# Reading a Nanobody Interface on a RelE/ParE-Family Toxin

The target is a bacterial toxin of the RelE/ParE family, from a type II toxin-antitoxin system, in which a partner antitoxin normally keeps the toxin in check. The sequence used here may be only one domain of it.

Target sequence: MQRTARRKMIHIDSAKNLEDLKTPPGNRLHQLTDDRAGQHSISINMKYRICFHWNNGSVENVEIVDYH

The binder is a nanobody, a single antibody domain that usually grips its target with three loops, CDR1 to CDR3. Residues are numbered straight along each chain, not by an antibody scheme.

Starting nanobody: EVQLVESGGGLVQAGGSLRLSCAASGFTSDILGMYWYRQAPGKEREWVAAIWFTGRTYYADSVKGRFTISRDNSKNTVYLQMNSLKPEDTAVYYCNVFTEPSDDDLPLYWGQGTQVTVSS

Co-folded model of the target and the binder:
């Protein structure tokens, strides 16, 4: 059963700290550079990721982006 | 076949209101999120608002307090209530739907857009 995206979105919705999103390692949480400096990224799968800002305990400017 | 149809755009004076709709059909996977984006001439497409299957809503800073995203009980129509419109809100507004990805379900789905023009 494929529920990876659903599970990650629930995790983001409930996260209290940015550190909470480092687990599991498959999230590949990292900060972005260049055009998206200041944003963070979590992998959904090989094709899509979630980009967002983390501001004082909350996720903002959420965007779902393909890798191209 | 999957279709997203935006409607409700038009010409409105600054300070006015519009309500956009996006009707989604033909999806076989669960819709996990519904989003509004906009693109003004000569600018990059900009995220505006999102509503997730959890019921949580998110807004870009530029529209907080003025725009409200919502979803009707039928689950496949999303609305954007736009109040206190400014000329800076002039753009083509696109809805976008995110579903649970599968091996065969590769792309995000985009509509054709609906034009919003705010005059002073």
């Amino acid at each position: 059963m494929q529920r990876t995206a659903r599970r990650k979105m629930i995790h983001i919705d409930s996260a209290k700290n940015l550190e909470d999103l480092k687990t599991p390692p498959g999230n590949r949480l990292h900060q972005l550079t260049d055009d998206r400096a200041g944003q963070h990224s979590i992998s959904i799968n090989m094709k899509y990721r979630i980009c967002f800002h983390w501001n004082n305990g909350s996720v903002e400017n959420v965007e779902i982006v393909d890798y191209h | 076949e999957v279709q997203l149809v935006e409607s409700g755009g038009g010409l409105v004076q600054a300070g006015g209101s519009l309500r956009l709709s996006c009707a989604a059909s033909g999806f076989t996977s669960d819709i996990l999120g519904m989003y509004w984006y906009r693109q003004a001439p000569g600018k990059e497409r900009e995220w505006v608002a999102a509503i997730w299957f959890t019921g949580r809503t998110y807004y870009a800073d530029s529209v907080k307090g003025r725009f409200t995203i919502s979803r009707d009980n039928s689950k496949n129509t999303v609305y954007l209530q736009m109040n206190s419109l400014k000329p800076e809100d002039t753009a083509v507004y696109y809805c976008n739907v995110f579903t649970e990805p599968s091996d065969d379900d590769l792309p995000l789905y985009w509509g054709q857009g609906t034009q919003v023009t705010v005059s002073s």

The site combines a helix, strands and loops. The helix offers greasy Ala5, Met9, Ile10 and Ile12 between charged Arg6 and Asp13. Beside it lie Tyr48, Val62 and Ile64, with acidic Glu60 and Glu63 close by. In the starting model, the nanobody's CDR1 and CDR2 cover much of the helix, while CDR3 reaches toward Arg3, Ala5 and Tyr48.

Every structure and every outcome below is computed, not measured, and may be wrong. Each mutant is compared with the baseline, the best design so far, and replaces it only if predicted to be better.

## 1. T54N, D103H and L106W

Thr54, in CDR2, hydrogen-bonds to the target's Asp13 and rests against it. In CDR3, Asp103 has no steady target contact, while Leu106 uses its own backbone to hydrogen-bond to Tyr48.

Predicted binding strength for this triple mutant seems level with the baseline's, so the baseline stays. Asn54 now only grazes Asp13, His103 still touches nothing steadily, and Trp106 leaves Tyr48 to lie against Asp66. Tyr35 gains a hydrogen bond to the backbone of Val62, which may help offset the losses.

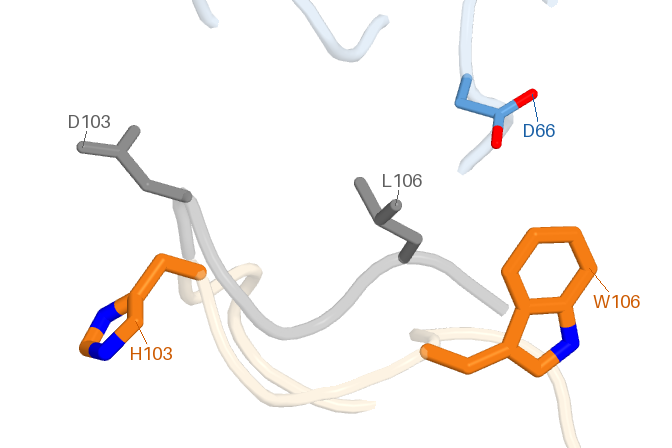
Close-up of L106W and D103H, the old binder laid onto the new pose, with old side chains in gray, new ones in orange and the target's Asp66 in blue. Dashes in these pictures mark polar contacts in a single prediction; some don't hold up in repeat predictions, and the text doesn't count them.

## 2. E100L

Glu100 sits in CDR3, packed against the target's Arg3 and Ala5. Its side chain also hydrogen-bonds to the backbone of Thr4, Ala5 and Arg6.

If the baseline is edited by E100L, it is predicted to bind the target far less strongly. The baseline is unchanged. The model finds no reliable placement for the mutant, so its contacts can't be read. A likely reason is that leucine has neither the charge nor the hydrogen-bonding ability of glutamate.

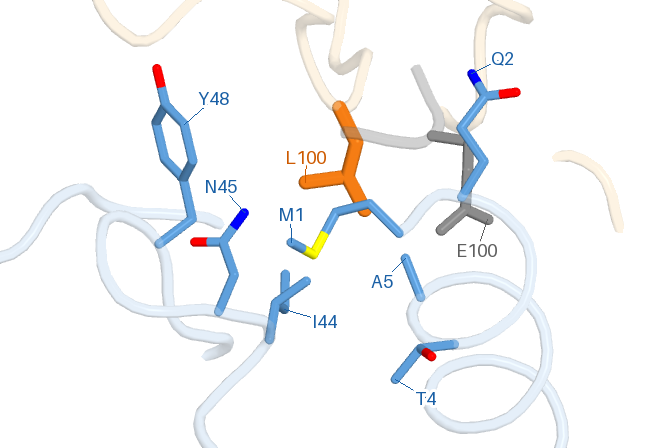
Close-up of E100L, with the target's Met1, Gln2, Thr4, Ala5, Ile44, Asn45 and Tyr48.

## 3. F53Y, Y58I and S102D

Two of these mutations fall in CDR2: Phe53 packs on the target's Arg6, Met9 and Ile10, and Tyr58 packs on Val62. The third replaces Ser102, a CDR3 residue without steady target contact.

Taken together, the three mutations appear to disfavor binding strongly, according to the prediction. The baseline holds. Again the predicted pose is too uncertain to interpret. The added hydroxyl of Tyr53 may sit poorly among greasy neighbors, but nothing here separates the three effects.

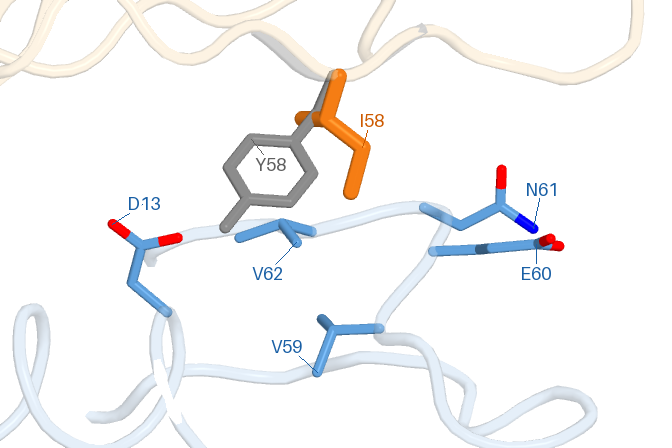
Close-up of Y58I, the variant laid onto the earlier design's pose, with the target's Asp13, Val59, Glu60, Asn61 and Val62.

## 4. P107E

Pro107 lies near the end of CDR3, where it only grazes the target's Tyr48.

As a variant of the baseline, P107E is predicted to be a stronger binder of the target, and it becomes the new baseline. Glu107 itself makes no steady contact. The gains lie elsewhere: Tyr37 hydrogen-bonds to Glu63, Trp47 packs on Glu63, and Glu100 adds a hydrogen bond from its own backbone to Arg3. How the mutation brings these about isn't clear from the contacts.

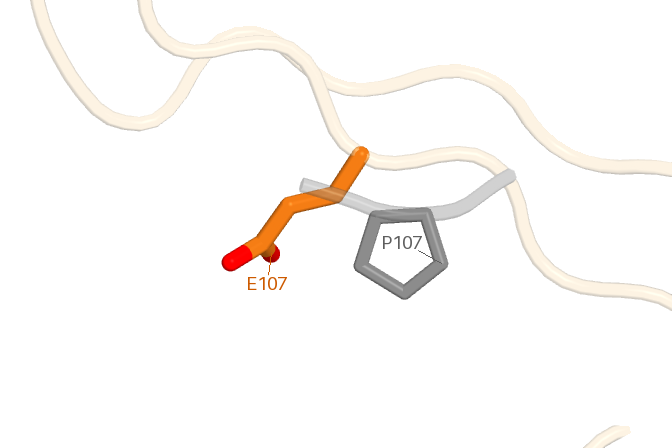
Close-up of P107E, the old binder laid onto the new pose, with no target residue close enough to be drawn.

## 5. Y58R

In this baseline, Tyr58 of CDR2 packs on the target's Val59 and Val62.

Per the model, Y58R probably leaves recognition of the target intact, and the baseline stays. Arg58 forms a salt bridge with Asp13, hydrogen-bonds to the backbone of Val59 and keeps its packing on Val62. Meanwhile, the binder's Arg56 loses its own salt bridge with Asp13. One arginine seems to take over from the other, which could explain the even result.

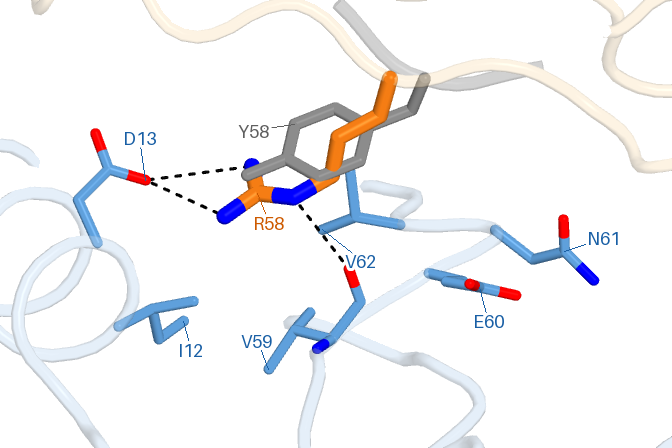
Close-up of Y58R, with the target's Ile12, Asp13, Val59, Glu60, Asn61 and Val62.

## 6. W52I, R56K and E100D

Trp52, in CDR2, packs on the target's Met9, Ile12 and Val62. Nearby, Arg56 forms a salt bridge with Asp13 and hydrogen-bonds to its backbone. Glu100 holds Arg3 and the backbone of Thr4, Ala5 and Arg6.

Binding strength for this triple mutant is predicted to be lower than the baseline's, so the baseline stays. No dependable pose emerges. Isoleucine covers less surface than tryptophan, and aspartate is shorter than glutamate, so either could plausibly cost contact, but the trio can't be untangled.

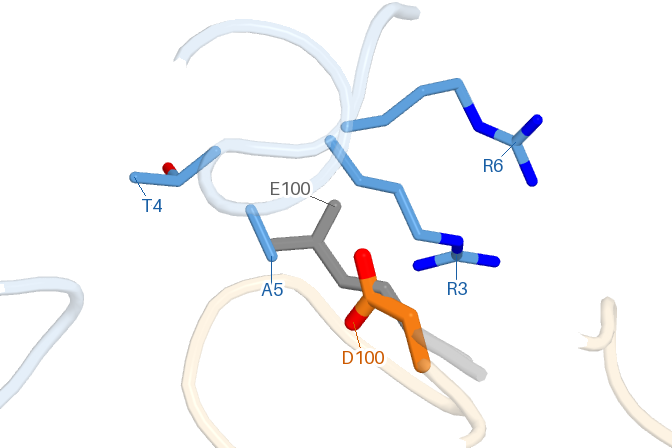
Close-up of E100D, with the target's Arg3, Thr4, Ala5 and Arg6.

## 7. Y58R, P101V and D103E

Y58R returns, now with two CDR3 mutations. Tyr58 packs on the target's Val59 and Val62. Pro101 hydrogen-bonds to Arg3 through its backbone, and Asp103 forms a salt bridge with Arg3 while touching Met1.

If the baseline is edited by all three, it is predicted to bind the target more strongly. This mutant is the new baseline. Arg58 again pairs with Asp13, Val101 has no steady contact, and Glu103 keeps the salt bridge with Arg3. Trp47 also gains a hydrogen bond to the backbone of Val62. Since Y58R alone looked neutral, the gain probably needs at least one of the other two mutations, though which one is unknown.

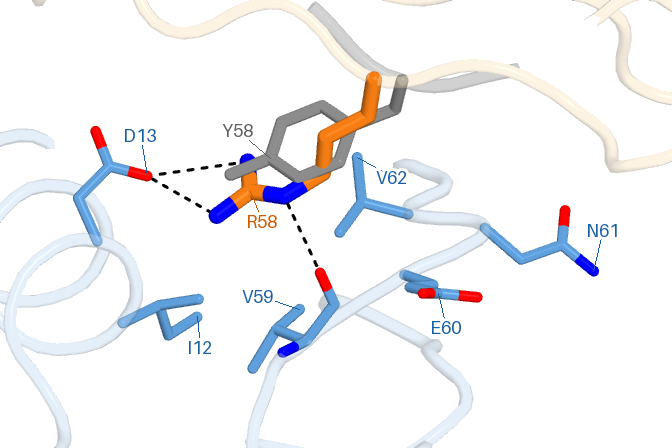
Close-up of Y58R, with the target's Ile12, Asp13, Val59, Glu60, Asn61 and Val62.

## 8. Y35K

Tyr35, in CDR1, packs on the target's Val62 and Ile64.

Taken on its own, Y35K appears to disfavor binding strongly, as far as the model can tell. The baseline stays. Lys35 only skims Ile64, the whole pose shifts, and Tyr37 loses its contacts with Glu63. A charged, flexible lysine is probably a poor substitute for an aromatic ring against greasy residues.

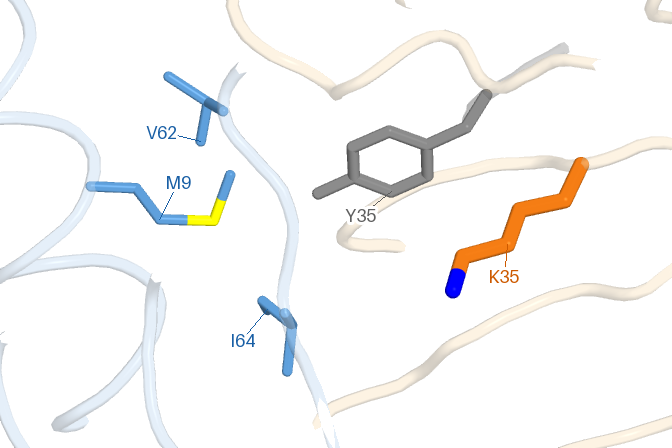
Close-up of Y35K, with the target's Met9, Val62 and Ile64.

## 9. F53W

Phe53, in CDR2, packs on the target's Arg6, Met9 and Ile10.

As a variant of the baseline, F53W is predicted to be a much weaker binder of the target, and the baseline is kept. Trp53 touches the same three residues, yet contacts around it suffer: Tyr35 loses Ile64, Trp52 loses Ile12, and Trp47 loses its hydrogen bond to the backbone of Val62. The bulkier ring may be pushing its neighbors out of place.

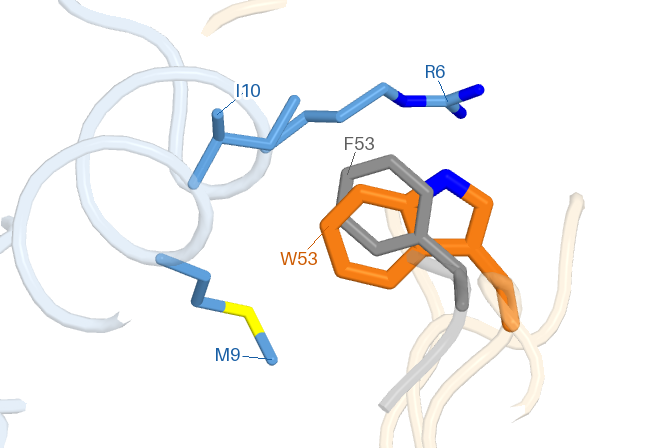
Close-up of F53W, with the target's Arg6, Met9 and Ile10.

## 10. Y35K, T54S and R56P

Here Y35K comes with two CDR2 mutations. Tyr35 packs on the target's Val62 and Ile64, Thr54 hydrogen-bonds to Asp13, and Arg56 packs on Asp13.

Per the model, this combination probably impairs recognition of the target severely, and the baseline stays. The pose is too unsure to show new contacts. Y35K alone already carries a large predicted penalty, so the other two mutations can't be judged from this result.

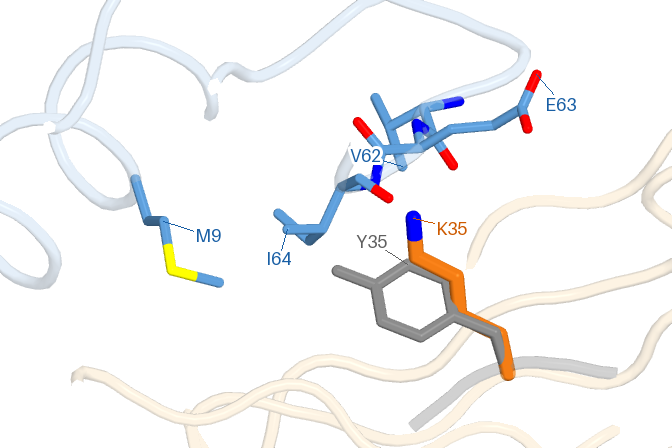
Close-up of Y35K, the variant laid onto the earlier design's pose, with the target's Met9, Val62, Glu63 and Ile64.

## 11. R58S

Arg58 now belongs to the baseline. It forms a salt bridge with the target's Asp13, hydrogen-bonds to the backbone of Val59, and packs on Val59 and Val62.

Binding strength for the R58S mutant is predicted to be lower than the baseline's, so Arg58 stays. Ser58 merely brushes Asn61 and Val62. Arg56 regains a salt bridge with Asp13, but Thr54 loses its hydrogen bond there. Serine is probably too short, and lacks the charge, to do arginine's job.

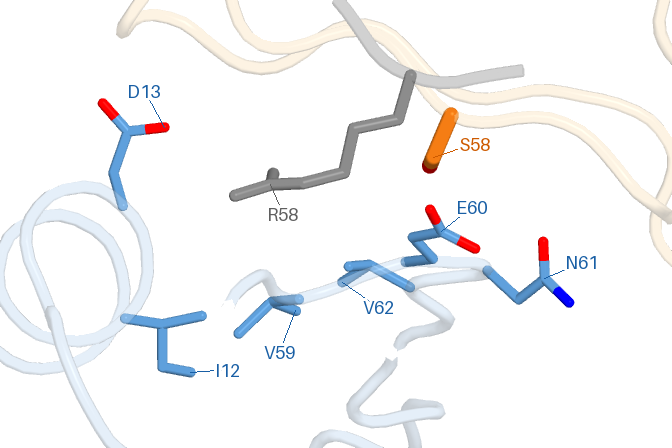
Close-up of R58S, with the target's Ile12, Asp13, Val59, Glu60, Asn61 and Val62.

## 12. F53L

Phe53 is tested again, still packed on the target's Arg6, Met9 and Ile10.

If the baseline is edited by F53L, it is predicted to bind the target far less strongly. The baseline stays, and the mutant has no trustworthy pose. Leucine is greasy too, but it lacks the flat aromatic ring, which may be what this spot needs.

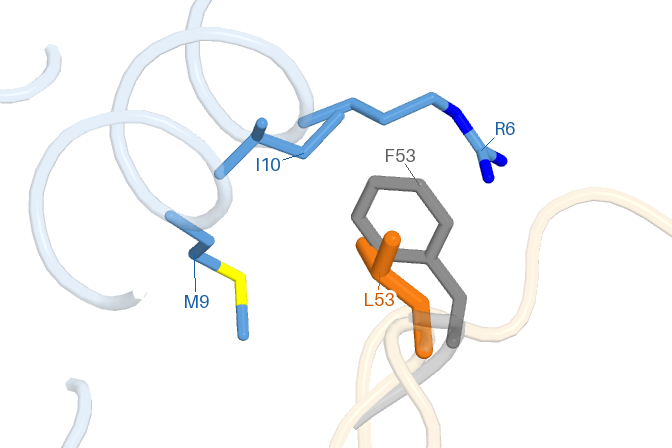
Close-up of F53L, with the target's Arg6, Met9 and Ile10.

## 13. E100Q, E107I and L108V

All three mutations sit in CDR3. Glu100 forms a salt bridge with the target's Arg6 and packs on Arg3. Glu107 lightly touches Lys47 and Tyr48. Leu108 packs on Tyr48 and Ile64, and its backbone hydrogen-bonds to Tyr48.

Together, the mutations appear to disfavor binding strongly in the prediction, and the baseline stays. Gln100 keeps several contacts, including a hydrogen bond to the backbone of Arg6, but not the salt bridge. Ile107 has no steady contact, and Val108 keeps only its packing on Tyr48. Lost negative charge near Arg6 and Lys47 may contribute, though the shares can't be separated.

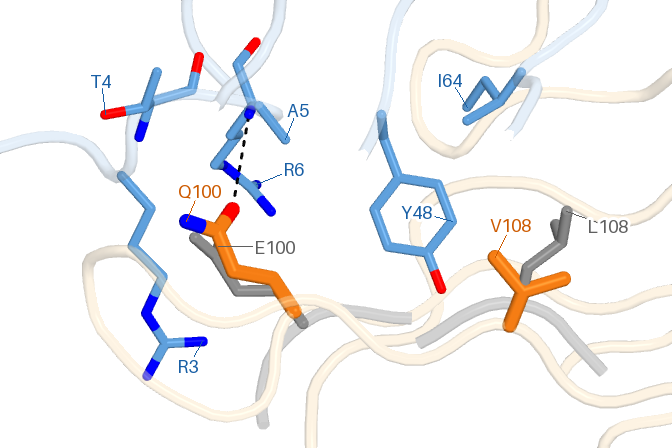
Close-up of E100Q and L108V, with the target's Arg3, Thr4, Ala5, Arg6, Tyr48 and Ile64.

## 14. Y35T, R56G and L106I

Tyr35 packs on the target's Val62 and Ile64, Arg56 on Asp13, and Leu106 on Ala5 and Tyr48.

As a variant of the baseline, this triple mutant is predicted to be a much weaker binder of the target. The baseline stays. Thr35 loses steady contact, Gly56 scarcely reaches Asp13, and Ile106 trades Ala5 for Ile44. The missing aromatic ring at position 35 is a plausible factor, but not an isolated one.

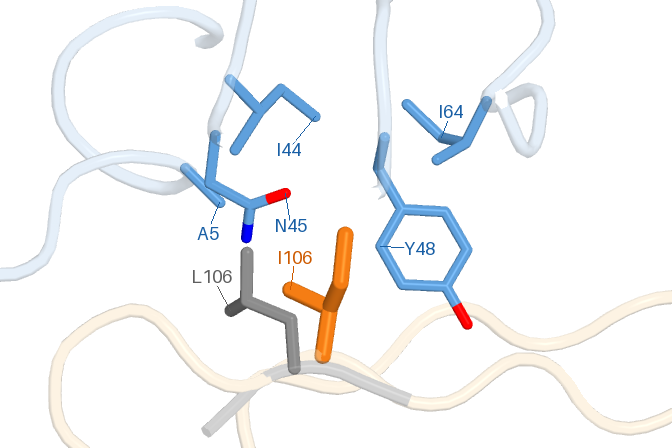
Close-up of L106I, with the target's Ala5, Ile44, Asn45, Tyr48 and Ile64.

## 15. M34S

Met34 is in CDR1 but has no steady contact with the target.

Per the model, M34S probably enhances recognition of the target, and the mutant becomes the new baseline. Ser34 doesn't touch the target either. Trp52 gains packing on Ile50, while Lys64 loses its salt bridge with Glu60. These small changes don't clearly explain the improvement.

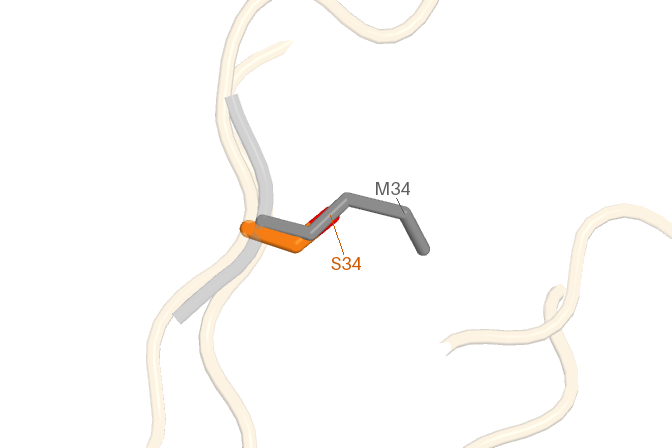
Close-up of M34S, with no target residue close enough to be drawn.

## 16. L32P, Y35H and T54K

Leu32, in CDR1, packs on the target's Arg6 and Met9. Tyr35 covers Val62 and Ile64, and Thr54 hydrogen-bonds to Asp13.

Binding strength for this triple mutant is predicted to be far lower than the baseline's, which therefore stays. No pose is clear enough to read. Histidine is smaller and more polar than tyrosine, so it may cover the greasy patch less well, but any of the three mutations could be responsible.

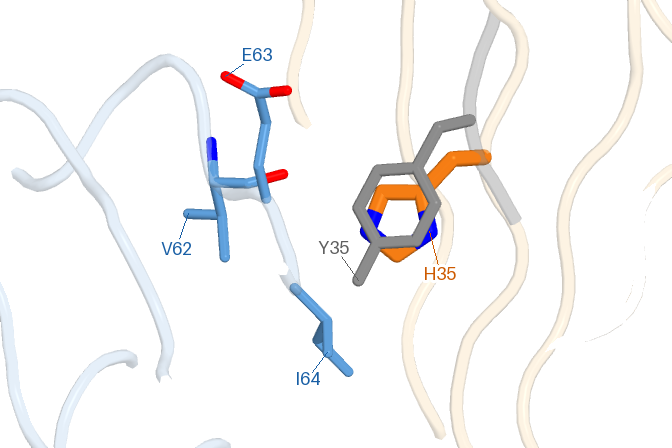
Close-up of Y35H, with the target's Val62, Glu63 and Ile64.

## The design that comes out on top

The best design overall is the M34S mutant, which also carries Y58R, P101V, D103E and P107E. It is predicted to bind far better than the starting nanobody, and its modelled interface is confident. In this final model, Glu107 forms a salt bridge with the target's Lys47.

Final nanobody: EVQLVESGGGLVQAGGSLRLSCAASGFTSDILGSYWYRQAPGKEREWVAAIWFTGRTRYADSVKGRFTISRDNSKNTVYLQMNSLKPEDTAVYYCNVFTEVSEDDLELYWGQGTQVTVSS

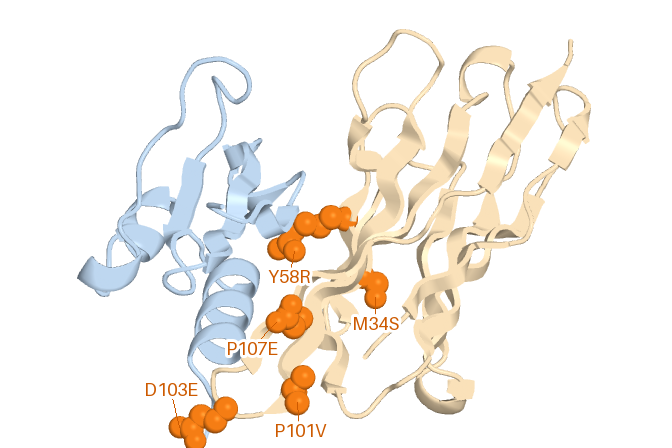
The whole final complex, with the target in pale blue, the binder in pale orange, and the side chains that differ from the start as orange spheres.

## What this target wants from a binder

The predictions favor an aromatic core on the greasy part of the site. Position 53 is the strictest: phenylalanine is preferred over tryptophan and leucine, each tested alone, and tyrosine appears only in a losing combination. Position 35 favors tyrosine over Met9's neighbors Val62 and Ile64; lysine fails there alone, while threonine and histidine appear only in losing groups. Trp52 also covers much of this surface, but its one replacement, isoleucine, was never tested alone.

Around that core, charge should complement the target. Glutamate is favored at position 100, near Arg3 and Arg6. Leucine is heavily penalized there, and aspartate and glutamine occur only in weaker combinations. Arginine suits position 58, facing Asp13: it is neutral when it first replaces tyrosine, but serine is worse once it is in place. Glutamate at 107 is favored over proline, and glutamate at 103 belongs to a winning group, though its own share is unknown.

Position 54 seems more forgiving, since asparagine appears in a mutant predicted to match its baseline. The benefit of M34S remains unexplained, a reminder that residues away from the interface can matter too. What the predictions advise against is swapping the central aromatics for charged or smaller side chains, crowding position 53, or removing the negative charge at position 100.